Interviewer: We begin with a nanobody against a DUF306 domain-containing protein from a Candidatus Rokubacteria bacterium.

Target: MHDSFMARQAALLVNTWELALIERPDGQALTPDKPARYTLRLVEDGVVAIRAGDAWGVGAFTLAGQSLTFDRIVFAEGLPSESFAQVFVEALRAARTYVTRPGDLWVSAHPPFRILKFTAIQPHRW

Starting design: QVQLVESGGGLVQAGGSLRLSCAASGFTSEISEVRWYRQAPGKEREWVAAIDGILDLIYYADSVKGRFTISRDNAKNTVYLQMNSLKPEDTAVYYCNVLRYGPGPGREQYWGQGTQVTVSA

In silico complex, binder last:
Amino acid sequence: MHDSFMARQAALLVNTWELALIERPDGQALTPDKPARYTLRLVEDGVVAIRAGDAWGVGAFTLAGQSLTFDRIVFAEGLPSESFAQVFVEALRAARTYVTRPGDLWVSAHPPFRILKFTAIQPHRW
Amino acid sequence: QVQLVESGGGLVQAGGSLRLSCAASGFTSEISEVRWYRQAPGKEREWVAAIDGILDLIYYADSVKGRFTISRDNAKNTVYLQMNSLKPEDTAVYYCNVLRYGPGPGREQYWGQGTQVTVSA
Repeated sequence: MHDSFMARQAALLVNTWELALIERPDGQALTPDKPARYTLRLVEDGVVAIRAGDAWGVGAFTLAGQSLTFDRIVFAEGLPSESFAQVFVEALRAARTYVTRPGDLWVSAHPPFRILKFTAIQPHRW
Repeated sequence: QVQLVESGGGLVQAGGSLRLSCAASGFTSEISEVRWYRQAPGKEREWVAAIDGILDLIYYADSVKGRFTISRDNAKNTVYLQMNSLKPEDTAVYYCNVLRYGPGPGREQYWGQGTQVTVSA
């Protein structure tokens, strides 16, 4: 096992990641409207816990090298029509690769998206 | 301060080639993304190509795919746009744009002064 690979995977799995922005290929940025929050928590068993505004969902993630993909995303009560929550989930379904930096997670995506940027946050203990 | 200088523009006949350069100076941190835009007389500025240094991604507008190639020389802090098979429709002022990501959703953009490309029939 390479030390850099294990360090990248460890950084990804130890944080809760909050969405800061989504970018499209032409450079347009989409940002979440406060107070809605959009988060990911990836667990070692290949499960991702997802917050999309007021909704909570789960899905699967697959890691292979720098590849990061999500599938089987389910929100038990659905998502509001034509919402930023739907945009977020569609961008997650389009995810391709990732890079972690101190405090940041960058995810590339297929068109019509380009990049999702996340910031590391401290998990609530209570 | 951050400065961007484009060069390499000029007059060329249709079917010809040009290589544009964007030299960056005055940055205190790593550049995240460099983009090329162009603006023809009487038209709105349009995005052409981008190269990202964080995710190592390259993107092109549909109108230039297969003809233009963006590349980066990190040692010279310079980004290039190789333009082949040029058409009269490619005539425009070409602008270099640098995007720096800040904390959270923060983004700062920096623009060069532009370089003229003229493609004659």

How does the nanobody sit?

Designer: It lies mostly across the target's strands. From CDR2, Ile54 and Leu55 cover a largely hydrophobic patch around the target's Trp106. From CDR3, Tyr101 and Arg107 reach the target's Glu23, while the backbones of Gly102 and Gly104 hydrogen-bond to its Lys117. CDR1 offers two glutamates to target arginines, and framework Trp47 rests on the target's Pro25 and Asp26. Numbering is sequential along each chain, not by an antibody scheme. All structures and binding outcomes here are computed, not measured, and may be mistaken.

Interviewer: How does the substitution E33Q in CDR1 fare?

Designer: It scores above the starting design and becomes the best design so far. Glu33 forms a salt bridge with the target's Arg114, but also sits near the target's Glu23, another negative charge. Neutral glutamine hydrogen-bonds to both. Relief of that repulsion probably outweighs the lost salt bridge, even though the binder's Glu30 also loses its pairing with the target's Arg101.

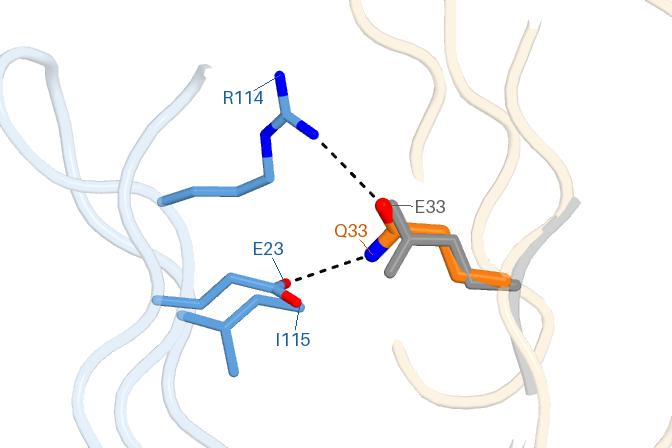
E33Q beside the target's Glu23, Arg114 and Ile115, with the old side chain gray, the new one orange and target residues blue. Each close-up shows one of several predicted models, with close polar atoms joined by dashes; only those that persist from model to model count as bonds in the text.

Interviewer: What about I58T, in CDR2?

Designer: That candidate scores about level with the best design so far and is not kept. Neither isoleucine nor the smaller, more polar threonine makes steady contact with the target.

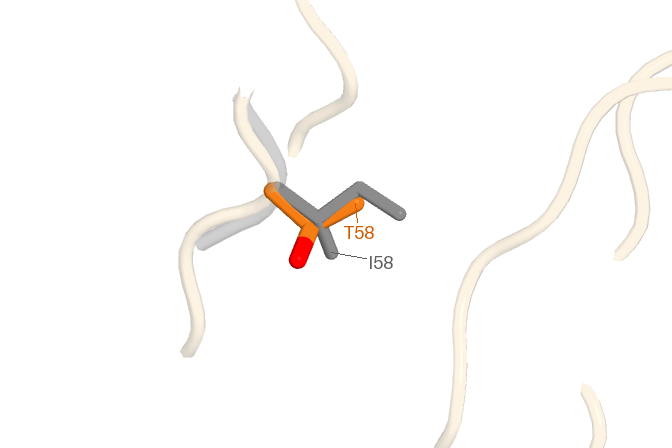
I58T, with no target residue close enough to be drawn.

Interviewer: And Y101I together with G104V, in CDR3?

Designer: The pair scores far below, and no reliable binding pose emerges. Tyr101 hydrogen-bonds to the target's Glu23 and lies against its Trp106, while isoleucine has neither hydroxyl nor ring. Valine adds bulk where Gly104 brings its backbone up to the target's Lys117. This candidate cannot separate the two effects.

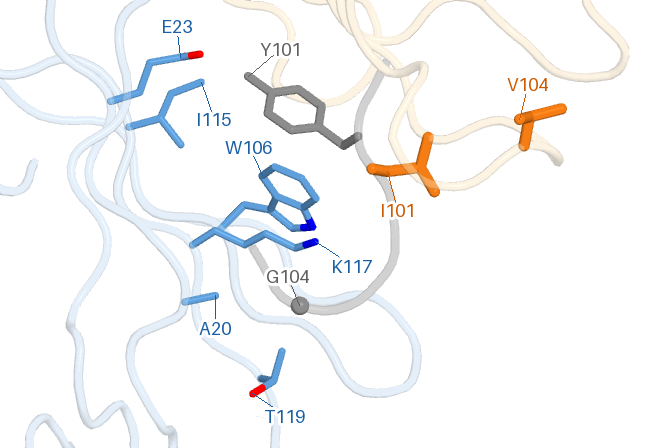
Y101I and G104V laid onto the earlier design's pose, near the target's Glu23, Trp106 and Lys117.

Interviewer: What does Y101F do alone?

Designer: It too scores far below the best design so far, with the pose left uncertain. Phenylalanine keeps the ring that could lie against the target's Trp106 and lacks only the hydroxyl. That suggests the hydrogen bond to the target's Glu23 is an anchor that a ring alone cannot replace.

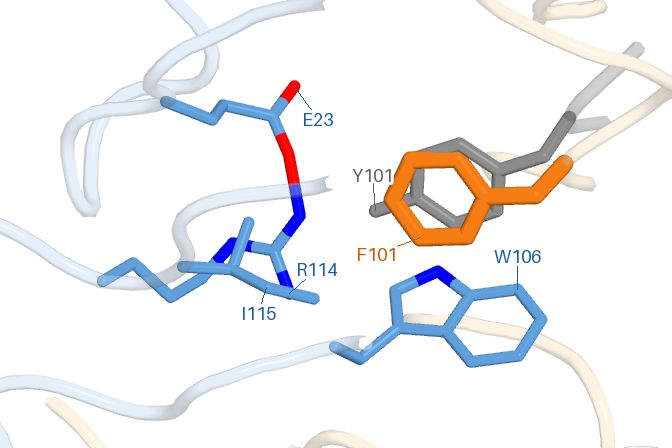
Y101F with the target's Glu23, Trp106, Arg114 and Ile115.

Interviewer: Suppose Y101S comes with R107S.

Designer: The candidate scores far below and has no dependable pose. Serine has a hydroxyl, but is probably too short to span tyrosine's distance to the target's Glu23. The binder's Arg107 forms a salt bridge with that same glutamate, hydrogen-bonds to the backbone of the target's Gly27, and lies along its Leu21 and Ala29. Both long side chains go at once, so Arg107's own share is unknown.

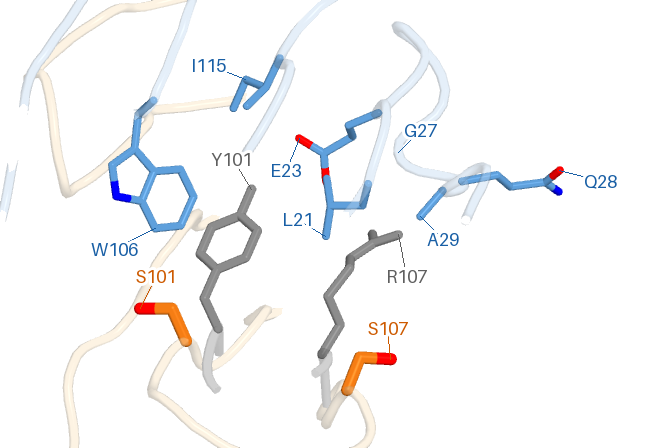
Y101S and R107S laid onto the earlier design's pose, near the target's Leu21, Glu23, Gly27 and Trp106.

Interviewer: How about L99H with P105L, also in CDR3?

Designer: Together they score far below the best design so far, and the prediction cannot place the binder with confidence. Leu99 only grazes the target's Glu23, and Pro105 rests on its Ala20. Such modest contacts hardly explain the drop. Proline restricts the backbone, so a change in loop shape is possible, but either substitution could be responsible.

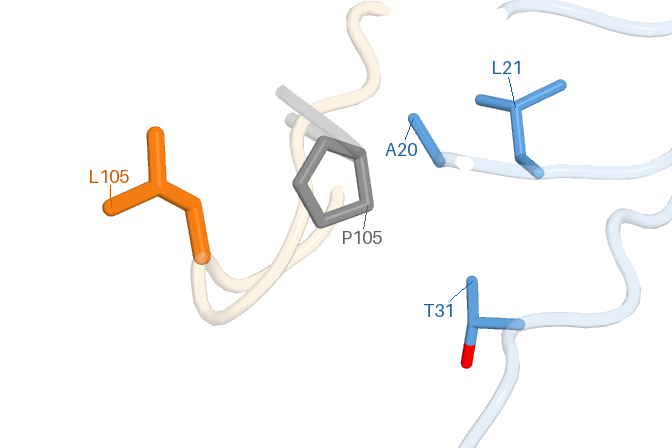
P105L laid onto the earlier design's pose, near the target's Ala20, Leu21 and Thr31.

Interviewer: Over in CDR2, what comes of Y59I?

Designer: It scores about the same, so tyrosine stays. Tyr59 lies against the target's Arg114, and isoleucine keeps that contact while also reaching the target's Pro25. The binder's Leu57 gains contact with the target's Ser108, but its Trp47 leaves Arg114. An aromatic ring appears dispensable here.

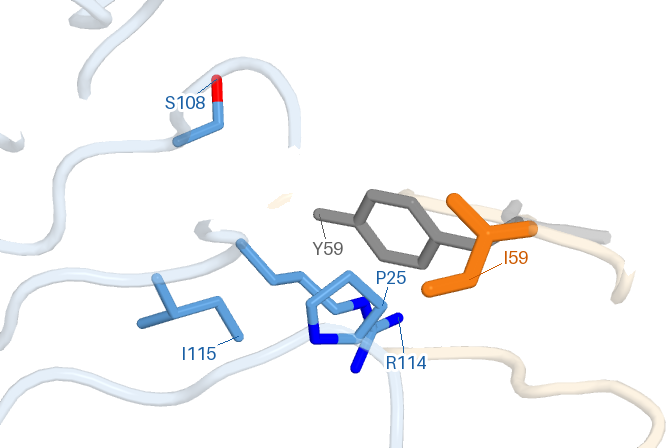
Y59I among the target's Pro25, Ser108, Arg114 and Ile115.

Interviewer: And Q33A combined with I58T?

Designer: This scores on a par with the best design so far and is set aside. Alanine gives up both of glutamine's hydrogen bonds and only brushes the target's Arg114, while Thr58 again makes no steady contact. However, the binder's Asp52 now forms a salt bridge with Arg114, which may compensate. Glutamine's hydrogen bonds seem replaceable, which fits the idea that its main benefit is removing a negative charge.

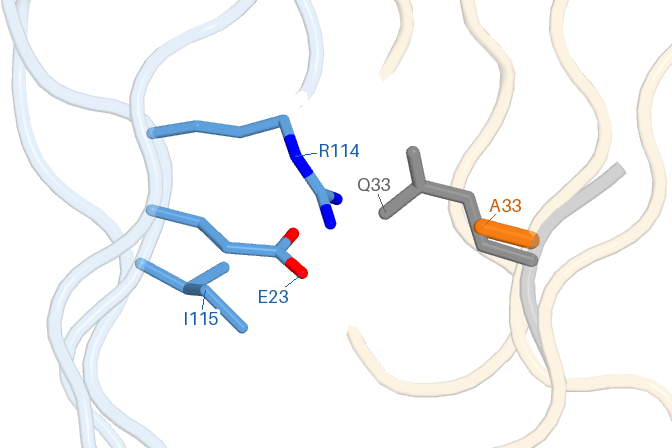
Q33A beside the target's Glu23, Arg114 and Ile115.

Interviewer: What happens with L99F and Y101W?

Designer: They score far below. Tryptophan spreads over the target's Leu21, Trp106, Ile115 and Lys117, but lacks tyrosine's hydrogen bond to its Glu23. Phe99, like leucine, scarcely reaches that glutamate, and the binder's Arg107 loses its bond to the target's Gly27 backbone. Broader packing apparently fails to make up for those polar contacts, though Phe99 may carry some of the cost.

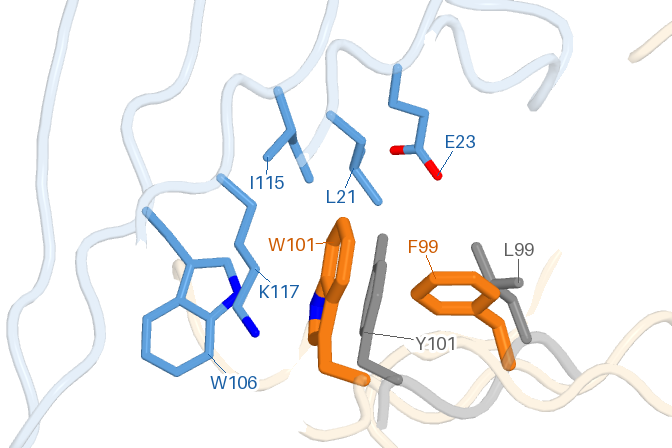
Y101W and L99F with the target's Leu21, Glu23, Trp106, Ile115 and Lys117.

Interviewer: Take L55R in CDR2 with R107Y in CDR3.

Designer: That combination scores far below the best design so far and yields no trustworthy pose. Leu55 nestles among target residues including Tyr98, Val99, Trp106 and Ile115, where a charged arginine would likely be costly to bury. Tyrosine at binder position 107 cannot form the salt bridge with the target's Glu23. Either could account for the result.

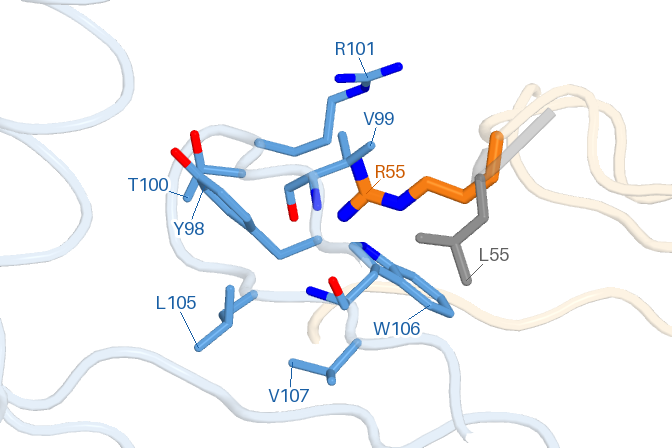
L55R laid onto the earlier design's pose, near the target's Tyr98, Val99, Arg101 and Trp106.

Interviewer: And L99I by itself?

Designer: It scores below, so leucine remains. Both side chains make only glancing contact with the target's Glu23, and the small shifts elsewhere offer no clear explanation. Isoleucine branches closer to the backbone, which might alter how the base of CDR3 sits.

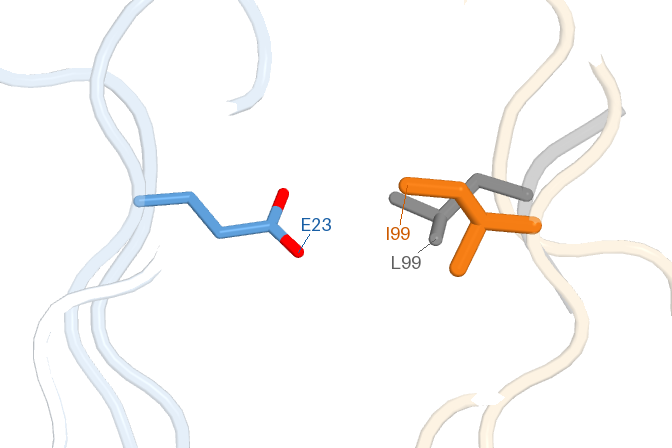
L99I near the target's Glu23.

Interviewer: What does Q33L do?

Designer: This one scores above and takes over as the best design so far. Leucine trades glutamine's hydrogen bonds for packing against the target's Arg114, whose long side chain offers nonpolar surface as well as charge. Around it, the binder's Asp52 forms a salt bridge with Arg114, Tyr59 reaches the target's Pro25, and Arg35 replaces Tyr37 in bonding to the target's Asp26 backbone. The benefit plausibly comes from leucine supplying packing while aspartate supplies charge. Alanine permits that salt bridge too, but offers little surface.

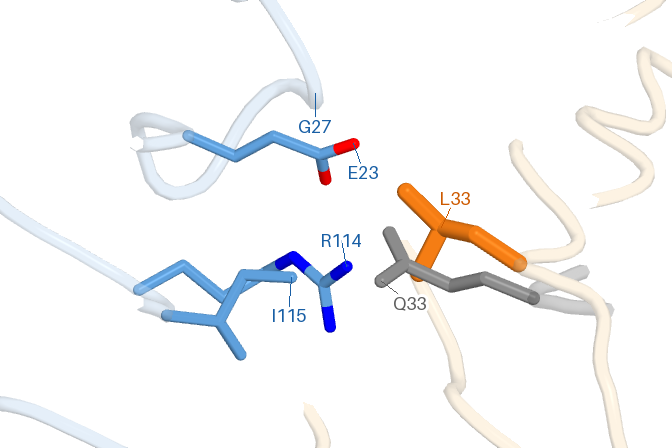
Q33L with the target's Glu23, Gly27, Arg114 and Ile115.

Interviewer: With Leu33 in place, how does G104V fare alone?

Designer: It scores far below, without a settled pose. Gly104 bonds to the target's Lys117 through its backbone, which valine could do in principle. So the likely difficulty is that valine crowds the site or cannot adopt glycine's backbone angles. This substitution is costly even with the binder's Tyr101 intact.

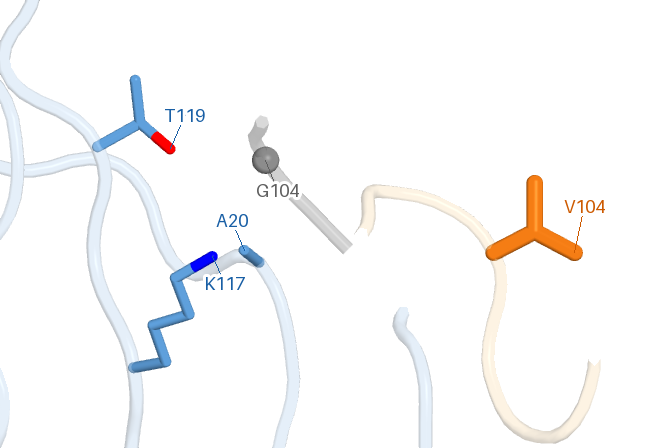
G104V laid onto the earlier design's pose, near the target's Ala20, Lys117 and Thr119.

Interviewer: What about L33A with D52S?

Designer: The two score far below the best design so far. Ala33 has no steady target contact, and Ser52 hardly reaches the target's Arg114, so that arginine loses both leucine's packing and aspartate's charge. Alanine is tolerated in the earlier candidate that retains Asp52, which hints that the salt bridge matters, but D52S is not isolated here.

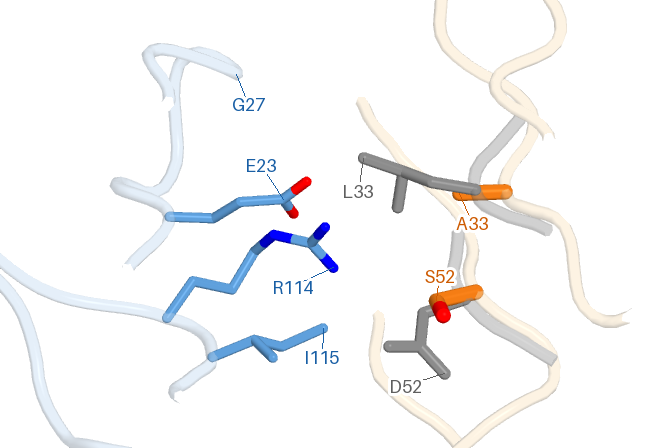
L33A and D52S near the target's Glu23, Gly27, Arg114 and Ile115.

Interviewer: And V34T in CDR1 with Y59H in CDR2?

Designer: This candidate scores above, and both substitutions carry forward in the best design so far. Position 34 has no steady target contact as valine or threonine. His59 keeps tyrosine's contacts with the target's Pro25 and Arg114, and the binder's Leu57 now lies against Arg114 as well. The smaller ring may let its neighbors settle more closely, but Thr34 could act indirectly, so neither gets sole credit.

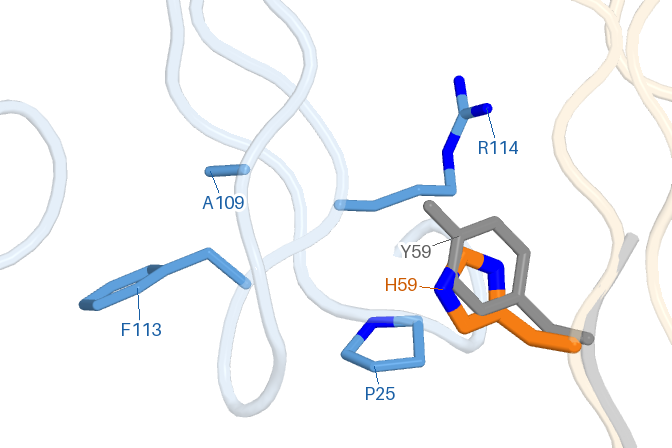
Y59H with the target's Pro25, Ala109, Phe113 and Arg114.

Interviewer: How does P105Y compare?

Designer: It scores below and is dropped. Tyrosine rests on the target's Ala20 just as proline does, finding no new partner for its larger ring. The contacts don't explain the loss, though proline's rigidity may help hold the loop beside Gly104.

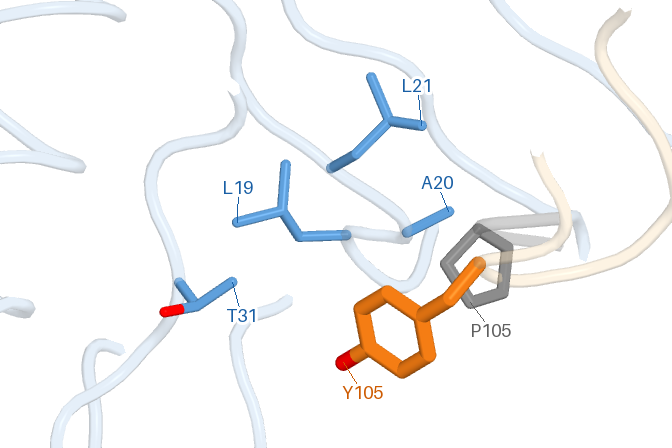
P105Y near the target's Leu19, Ala20, Leu21 and Thr31.

Interviewer: And L55F?

Designer: It scores roughly even with the best design so far, so leucine stays. Phenylalanine covers the same patch and adds the target's Thr97 and Val107, while the binder's Leu57 loses contact with the target's Ser108. The patch seems to accept a larger hydrophobic side chain without rewarding it.

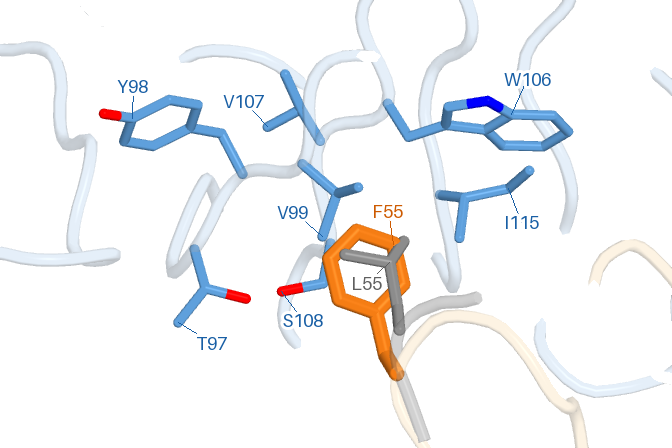
L55F among the target's Thr97, Tyr98, Val99, Trp106, Ser108 and Ile115.

Interviewer: Which design is best overall?

Designer: The one carrying E33L, V34T and Y59H. It scores far above the starting design, and its interface is predicted with confidence.

Final design: QVQLVESGGGLVQAGGSLRLSCAASGFTSEISLTRWYRQAPGKEREWVAAIDGILDLIHYADSVKGRFTISRDNAKNTVYLQMNSLKPEDTAVYYCNVLRYGPGPGREQYWGQGTQVTVSA

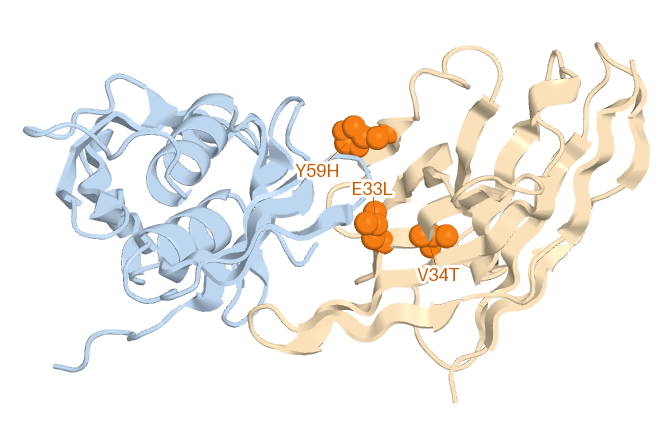
The whole final complex, with the target pale blue, the binder pale orange and side chains that differ from the start as orange spheres.

Interviewer: What does this target want from a binder?

Designer: The predictions favor a CDR3 that meets the target's Glu23 with Tyr101's hydroxyl and keeps Gly104 close to the target's Lys117. Leu99 and Pro105 are preferred over the replacements tried. The binder's Arg107 also pairs with Glu23 and looks worth keeping, although it is only ever changed alongside another residue.

Around the target's Arg114, they favor nonpolar packing from Leu33 and a negative charge from Asp52. His59 fits there too, with its benefit seen only together with Thr34. The patch around the target's Trp106 suits leucine or phenylalanine at binder position 55.

The things to avoid are a negative charge at binder position 33 beside the target's Glu23, loss of the hydroxyl on Tyr101, bulk in place of Gly104, and stripping the target's Arg114 of its packing and charge partners together.